Shaping a minibinder against a bacterial DUF302 protein

The target is a bacterial DUF302 domain-containing protein, or one domain of it: MQQLDYTVETKNNFEDTVISIEAKAQEKGFRVLAVHDVKATLESKGFNRDPLTIIEICNAKYASEVLAKDIKLALMLPCPICVYVEDNKTFISAMRPAAIPDFFPEADIKTIADEVDKIVVSILDEIK

The starting design is an 82-residue minibinder: GETEEEQLSVLPPELREKYEAVAELIEEKAGKGDPEAEEELREFLREAMLYIEEKIEDPEDRERGKRALRRLKQRYRELAQQ

Predicted structure:
């Protein structure tokens, strides 16, 4: 069974890690569509938490290909990458694109999903 | 301490020029709510971070470059909150 997430710990600090993920994603052909500072948003509403930022990345070519197969694949786009602090350690966690085909068996997206999965994993693995 | 010029010395001339241009844009437009300042800052931060992580081998020089980026980002935050 394909695991939902790929998660690594980084020795880089939280803020640098966010920038590094954005930069690496762009180098690998993905656009950063949004960066959500979840801690700041929740604190503005009176809720406390440790740092968490969600980075939404997308590649228009891959997105167009999967949407042509099944429009409901829009529910799985854009790809989220999370940077968060837990127990004074910084982690990067991404949803695995390779897990998506199990939910869309008729869409014939395994090759595309596996290609995107390799790129997403490489983004996380290359951040030091 | 360490000066902004010392922090920037680890970057190649073209990135130092972009830093100065973005710094000027931030001073001019960040407090006015102009989205151009944030957009240009984010693009510069991404480009400079990629250079620092891929082209700078000395750990202290890498950290020096990162401090310059954090200084610029902090300045933006200060002006955008006015």
């Amino acid at each position: 069974m394909q695991q939902l997430d790929y998660t690594v710990e980084t020795k880089n600090n939280f803020e640098d890690t966010v920038i590094s993920i954005e930069a690496k994603a762009q180098e690998k052909g993905f656009r950063v569509l949004a960066v959500h500072d979840v801690k700041a948003t929740l604190e503005s509403k009176g809720f406390n938490r440790d740092p968490l930022t969600i980075i939404e990345i997308c590649n228009a070519k891959y997105a167009s290909e999967v949407l042509a197969k099944d429009i409901k694949l829009a529910l799985m786009l854009p790809c989220p990458i999370c940077v968060y602090v837990e127990d004074n350690k910084t982690f990067i966690s991404a949803m695995r694109p390779a897990a998506i085909p199990d939910f869309f068996p008729e869409a014939d997206i395994k090759t595309i999903a596996d290609e995107v999965d390799k790129i997403v994993v490489s983004i996380l693995d290359e951040i030091k | 301490g360490e000066t902004e010029e010392e922090q920037l010395s680890v970057l190649p001339p073209e990135l130092r020029e972009k830093y100065e241009a973005v710094a000027e844009l931030i001073e001019e437009k960040a407090g006015k709510g102009d989205p151009e300042a944030e957009e240009e800052l984010r693009e510069f931060l991404r480009e400079a971070m990629l250079y620092i992580e891929e082209k700078i081998e000395d750990p202290e020089d890498r950290e020096r470059g990162k401090r310059a980026l954090r200084r610029l980002k902090q300045r933006y935050r200060e002006l955008a909150q006015q």

The site centers on a target helix running through E15 to E27, with V35 on a nearby strand. Acidic E15, D16, E22 and E27 surround a less polar patch at I19, S20 and A23. The binder meets this surface with its third helix, which includes positions 42 to 54, and its fourth, which includes 66 to 77. Every structure and outcome here is computed, and none comes from a binding measurement.

What happens with E to L at position 53 and R to T at position 70 of the binder? Prediction: binding is weaker. Binder E53 hydrogen-bonds to target S20, whereas leucine only rests against it. Binder R70 forms a salt bridge with target D16, while the short threonine makes no lasting contact. Either loss could be responsible, and the starting design stays.

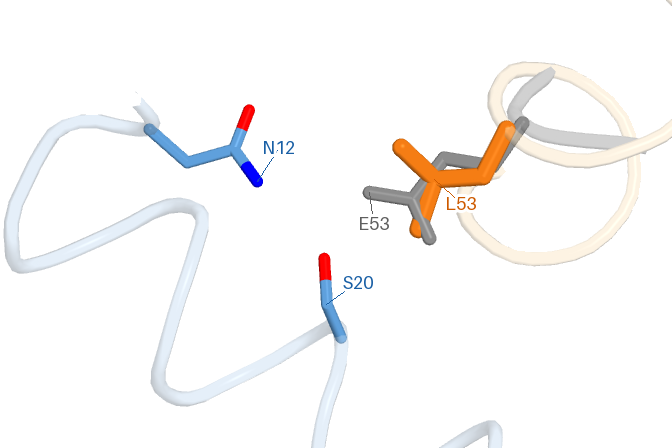
E to L at position 53 with target N12 and S20, showing the old side chain in gray, the new in orange and target residues in blue. Each close-up shows one of several predicted models, with close polar atoms joined by dashes; only those that persist from model to model count as bonds in the text.

What about T to S at position 3? Prediction: binding is essentially unchanged. This binder position lies in a loop, and neither side chain keeps contact with the target, so removing a methyl group has little to act on. The substitution is not kept.

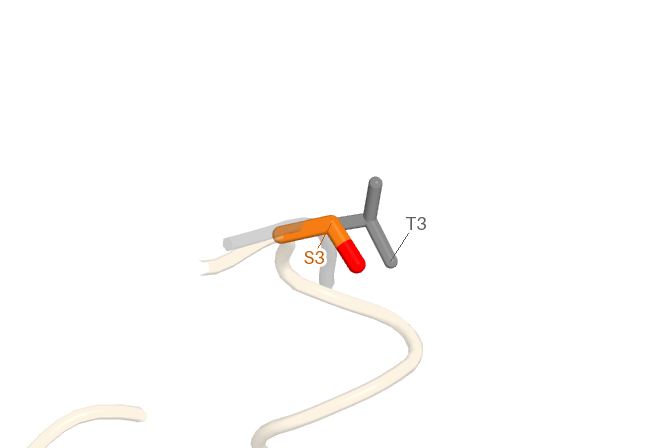
T to S at position 3, with no target residue near enough to draw.

How does K to L at position 73 fare? Prediction: binding is stronger. On the fourth helix, lysine grazes target E15 and I19, and leucine grazes only E15. Binder L50 also loses its packing against target E27. These contacts do not explain the gain, though leucine's liking for helices may help. This variant becomes the best design so far.

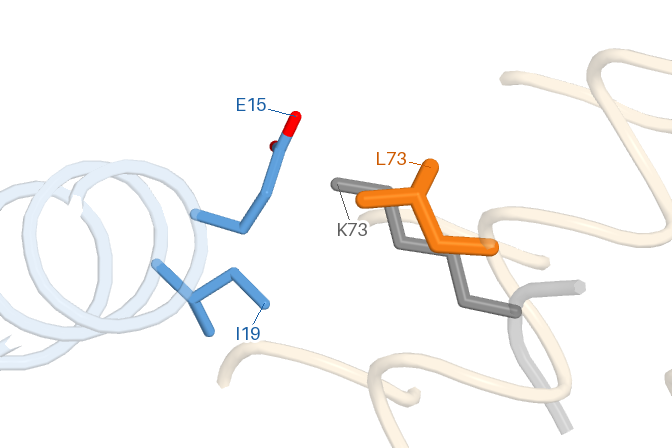
K to L at position 73, with target E15 and I19.

What does R to Y at position 46 do? Prediction: binding is much weaker, and the variant has no reliable placement on the target. Binder R46 lies along target E22, A23 and Q26, forming a salt bridge with E22 and a hydrogen bond to Q26. Tyrosine has neither its charge nor its flexibility, which probably accounts for the loss. Arginine stays.

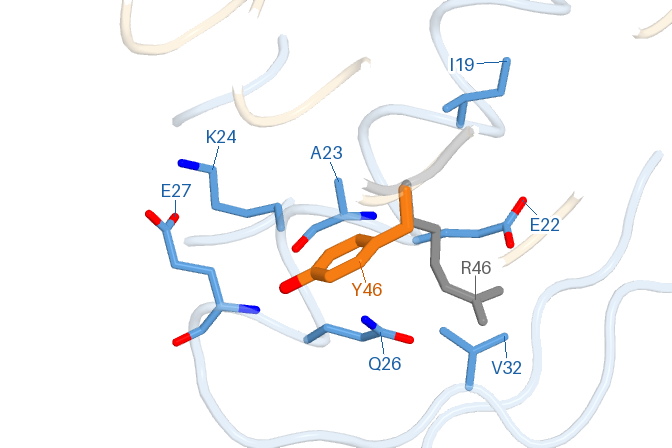
R to Y at position 46, overlaid on the earlier pose, with target residues including E22, A23 and Q26.

What if L to V at position 73 comes with R to N at position 77? Prediction: much weaker binding, with no dependable model of the complex. Binder L73 lightly brushes target E15, and R77 forms a salt bridge with it. Asparagine is short and neutral, and both new residues suit helices less well. Their effects cannot be separated, and neither is kept.

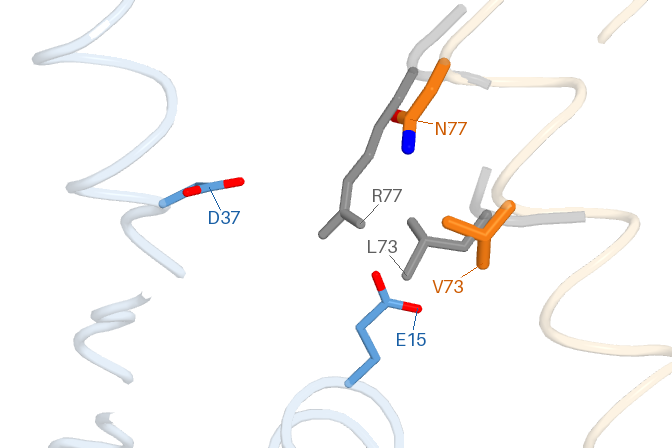
L to V at position 73 and R to N at position 77, with target E15 and D37.

What comes of M to R at position 49? Prediction: binding weakens sharply, and the docking becomes uncertain. Binder M49 nestles against target D16, I19 and S20 in the middle of the site. An acidic neighbor might seem to invite arginine, but a strongly polar tip is likely costly to bury beside I19. Methionine is retained.

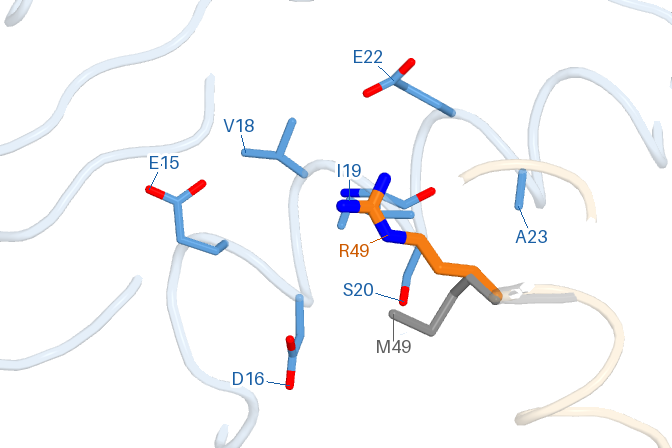
M to R at position 49, overlaid on the earlier pose, with target residues including D16, I19 and S20.

How about R to K at position 77? Prediction: binding is stronger. Binder R77 pairs with target E15, and lysine keeps that salt bridge while also reaching target D37. Its compact charged tip may fit between the acids more easily. K77 joins L73 in the best design so far.

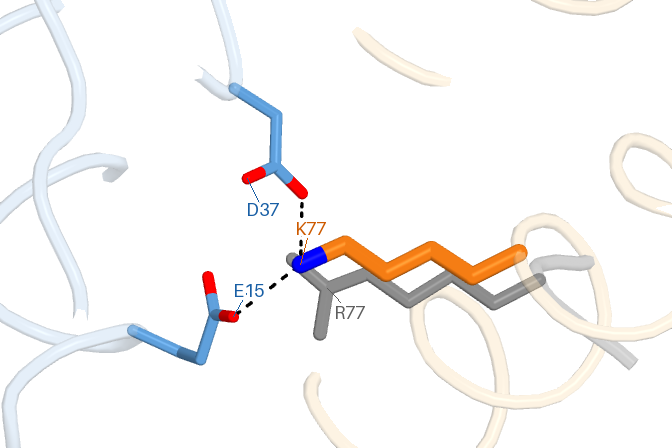
R to K at position 77, with target E15 and D37.

What is the effect of K to H at position 66? Prediction: binding is far weaker, with no clear bound arrangement. Binder K66 lies against target D16. No salt bridge is modelled there, but a flexible, positive side chain plausibly suits that acid better than a shorter, mostly neutral ring. Lysine stays.

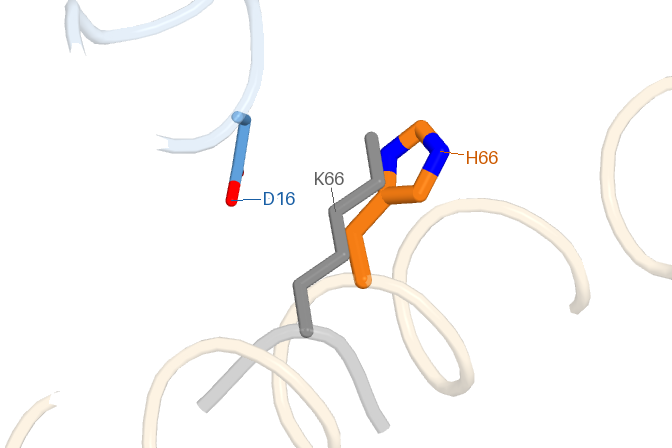
K to H at position 66, with target D16.

What follows from E to S at position 43 and L to Y at position 50? Prediction: stronger binding. Binder E43 only skims target Q26, and serine makes no sustained contact. Binder L50 by now just brushes target A23 and E27, whereas tyrosine settles against E27. Target A23 also trades its contact with binder R46 for one with M49.

The larger ring may fill out this edge, and removing a negative charge may help near an acidic target, but neither substitution is tested alone. Both enter the best design so far.

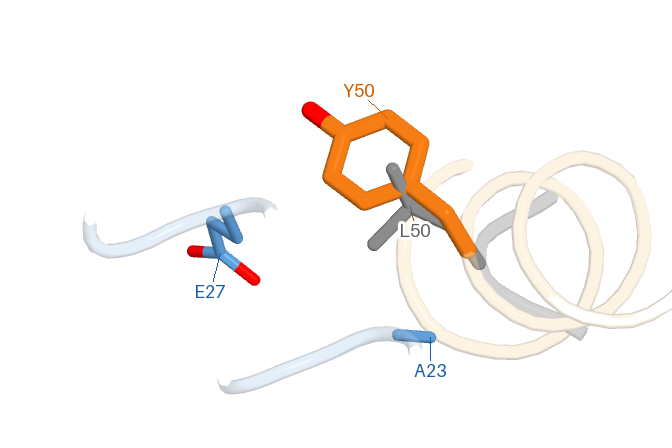
L to Y at position 50, with target A23 and E27.

What about L to I at position 45 together with K to Y at position 66? Prediction: binding is much weaker, and no trustworthy complex emerges. Binder L45 rests on target I19, and K66 on target D16. Isoleucine changes the shape of a hydrophobic contact, while tyrosine, like histidine earlier, puts a ring in place of a flexible, charged chain. Either could be at fault, and both are dropped.

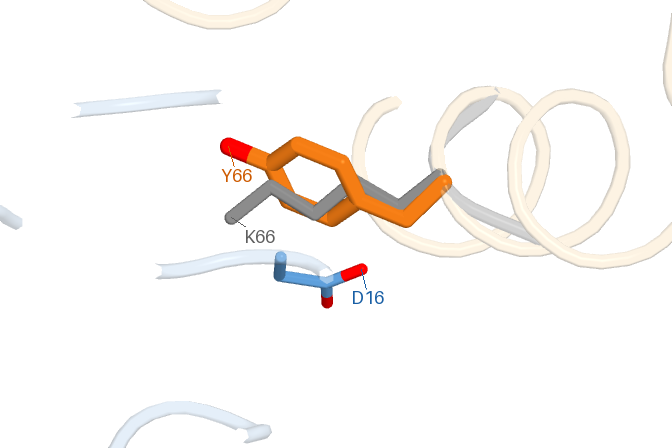
K to Y at position 66, overlaid on the earlier pose, with target D16.

What does L to I at position 73 do? Prediction: binding is weaker. In the best design so far, binder L73 sits against target E15, while isoleucine contacts I19 instead. A more hydrophobic partner is apparently no guarantee of improvement. Like the valine tried earlier, isoleucine branches close to the backbone, which may suit this helical position less well. Leucine remains.

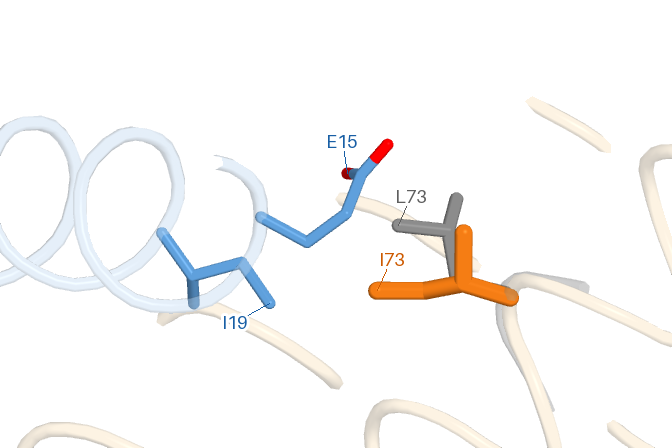
L to I at position 73, with target E15 and I19.

How does M to Q at position 49 turn out? Prediction: far weaker binding, without a settled position on the target. Binder M49 now spans target D16, I19, S20 and A23. Glutamine is similar in length but ends in a polar amide. Together with the arginine result, this suggests that the spot needs a nonpolar side chain. Methionine stays.

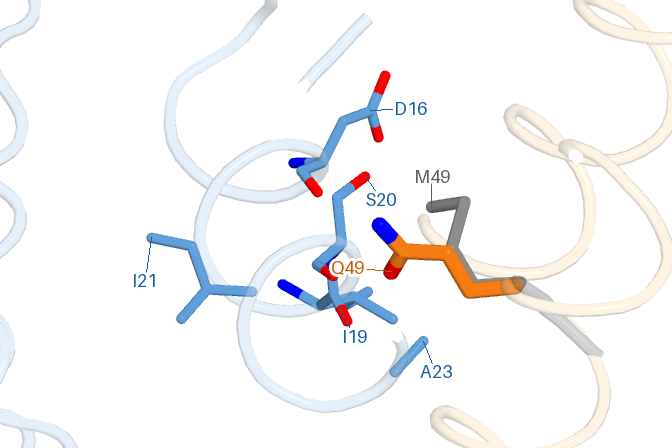
M to Q at position 49, overlaid on the earlier pose, with target residues including D16, I19, S20 and A23.

What happens with R to W at position 42 and R to Q at position 70? Prediction: binding is much weaker, and the complex is poorly defined. Binder R42 forms a salt bridge with target E22 and leans on V35. Binder R70 lies along target N13 and D16, forming a salt bridge with the latter. Both replacements are neutral, so lost charge pairing is a likely cause, though the share of each is unknown. Neither is adopted.

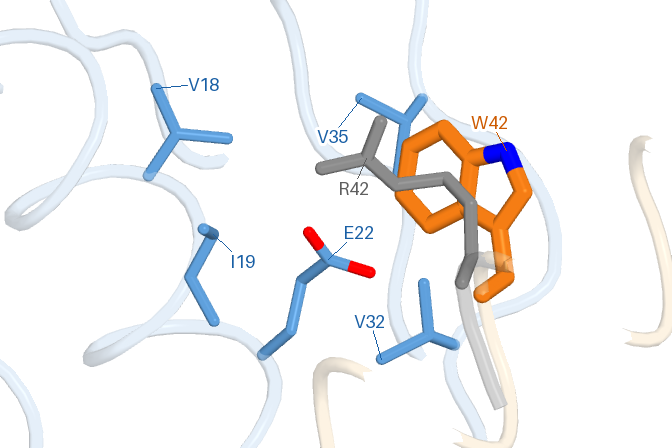
R to W at position 42, overlaid on the earlier pose, with target residues including E22 and V35.

What if R to Y at position 46 is paired with R to K at position 70? Prediction: again much weaker binding, with the placement left in doubt. Binder R46 now touches target V32 as well as bonding to E22 and Q26. Lysine would preserve the charge that R70 offers target D16. Since Y46 alone caused a large predicted loss earlier, this variant says little about K70. Both arginines stay.

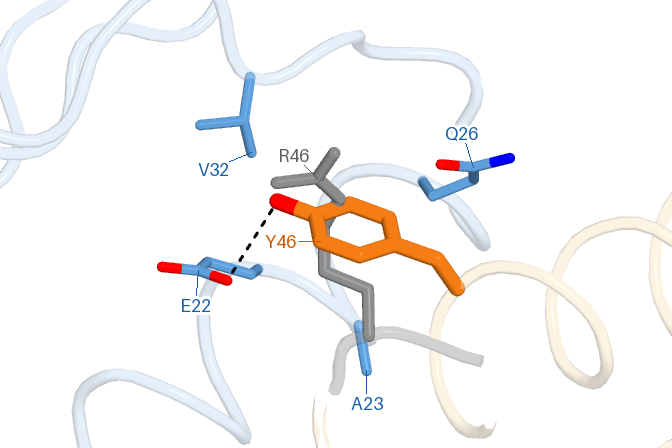
R to Y at position 46, with target E22, A23, Q26 and V32.

What comes of L to E at position 45? Prediction: binding weakens greatly, and no convincing bound model appears. Binder L45 gives target I19 a hydrophobic partner. Glutamate would probably press a charge against that nonpolar side chain, on a face already rich in acids. Leucine is kept.

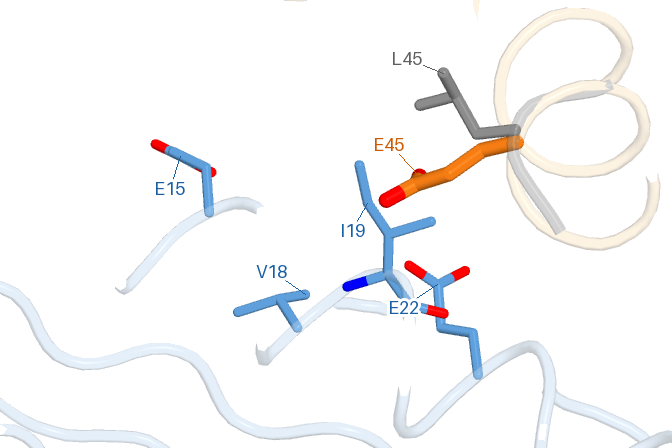
L to E at position 45, overlaid on the earlier pose, with target E15, V18, I19 and E22.

How does R to F at position 46 fare? Prediction: binding is far weaker, with no secure docking. Phenylalanine can supply neither the salt bridge to target E22 nor the hydrogen bond to Q26. With tyrosine faring similarly, aromatic bulk seems a poor replacement for arginine's reach and charge. R46 stays.

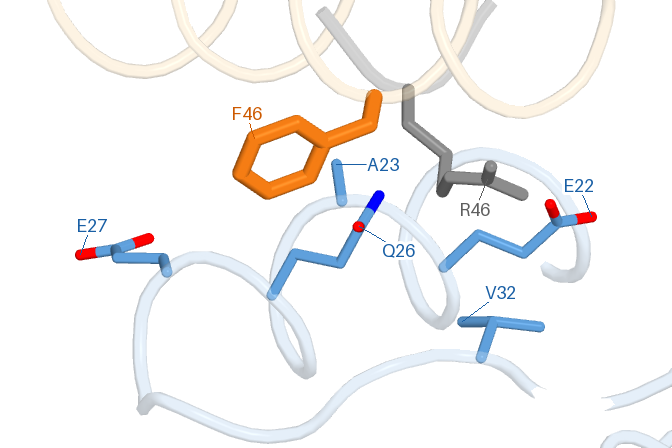
R to F at position 46, with target E22, A23, Q26, E27 and V32.

The overall best design carries S43, Y50, L73 and K77. Its predicted binding is much stronger than that of the starting design, and its interface is modelled with confidence: GETEEEQLSVLPPELREKYEAVAELIEEKAGKGDPEAEEELRSFLREAMYYIEEKIEDPEDRERGKRALRRLLQRYKELAQQ

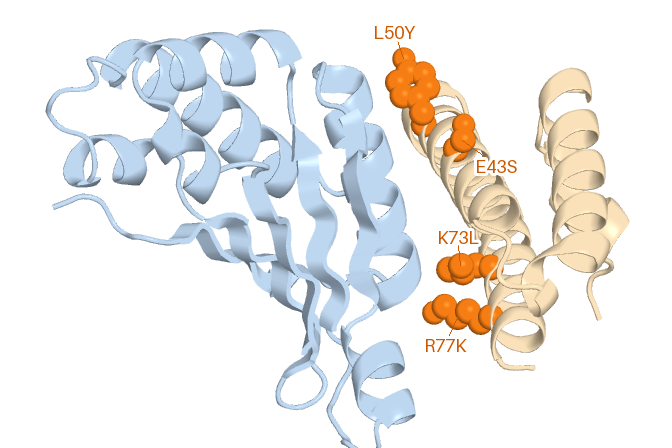
The whole final complex, with the target in pale blue, the binder in pale orange and side chains that differ from the start as orange spheres.

Against this target, the predictions favor a nonpolar center flanked by long, positive side chains. Binder L45 and M49 cover target I19 and its surroundings, R46 engages target E22 and Q26, and K66 lies against target D16. Lysine is preferred to arginine at 77, opposite target E15, although its extra salt bridge to D37 is absent from the final model. Leucine is the best residue tried at 73.

The evidence is less direct for binder R42 at target E22, R70 at D16 and E53 at S20, which are changed only in pairs, and the benefit of S43 and Y50 is likewise joint. Binder E54 pairs with target K24 but sits near the negative E27, and binder E63 sits near target D16; neither position is varied. The predictions argue against polar or charged residues at 45 and 49, rings at 46 and 66, branching next to the backbone at 73, and stripping away the positive charges that meet the target's acids.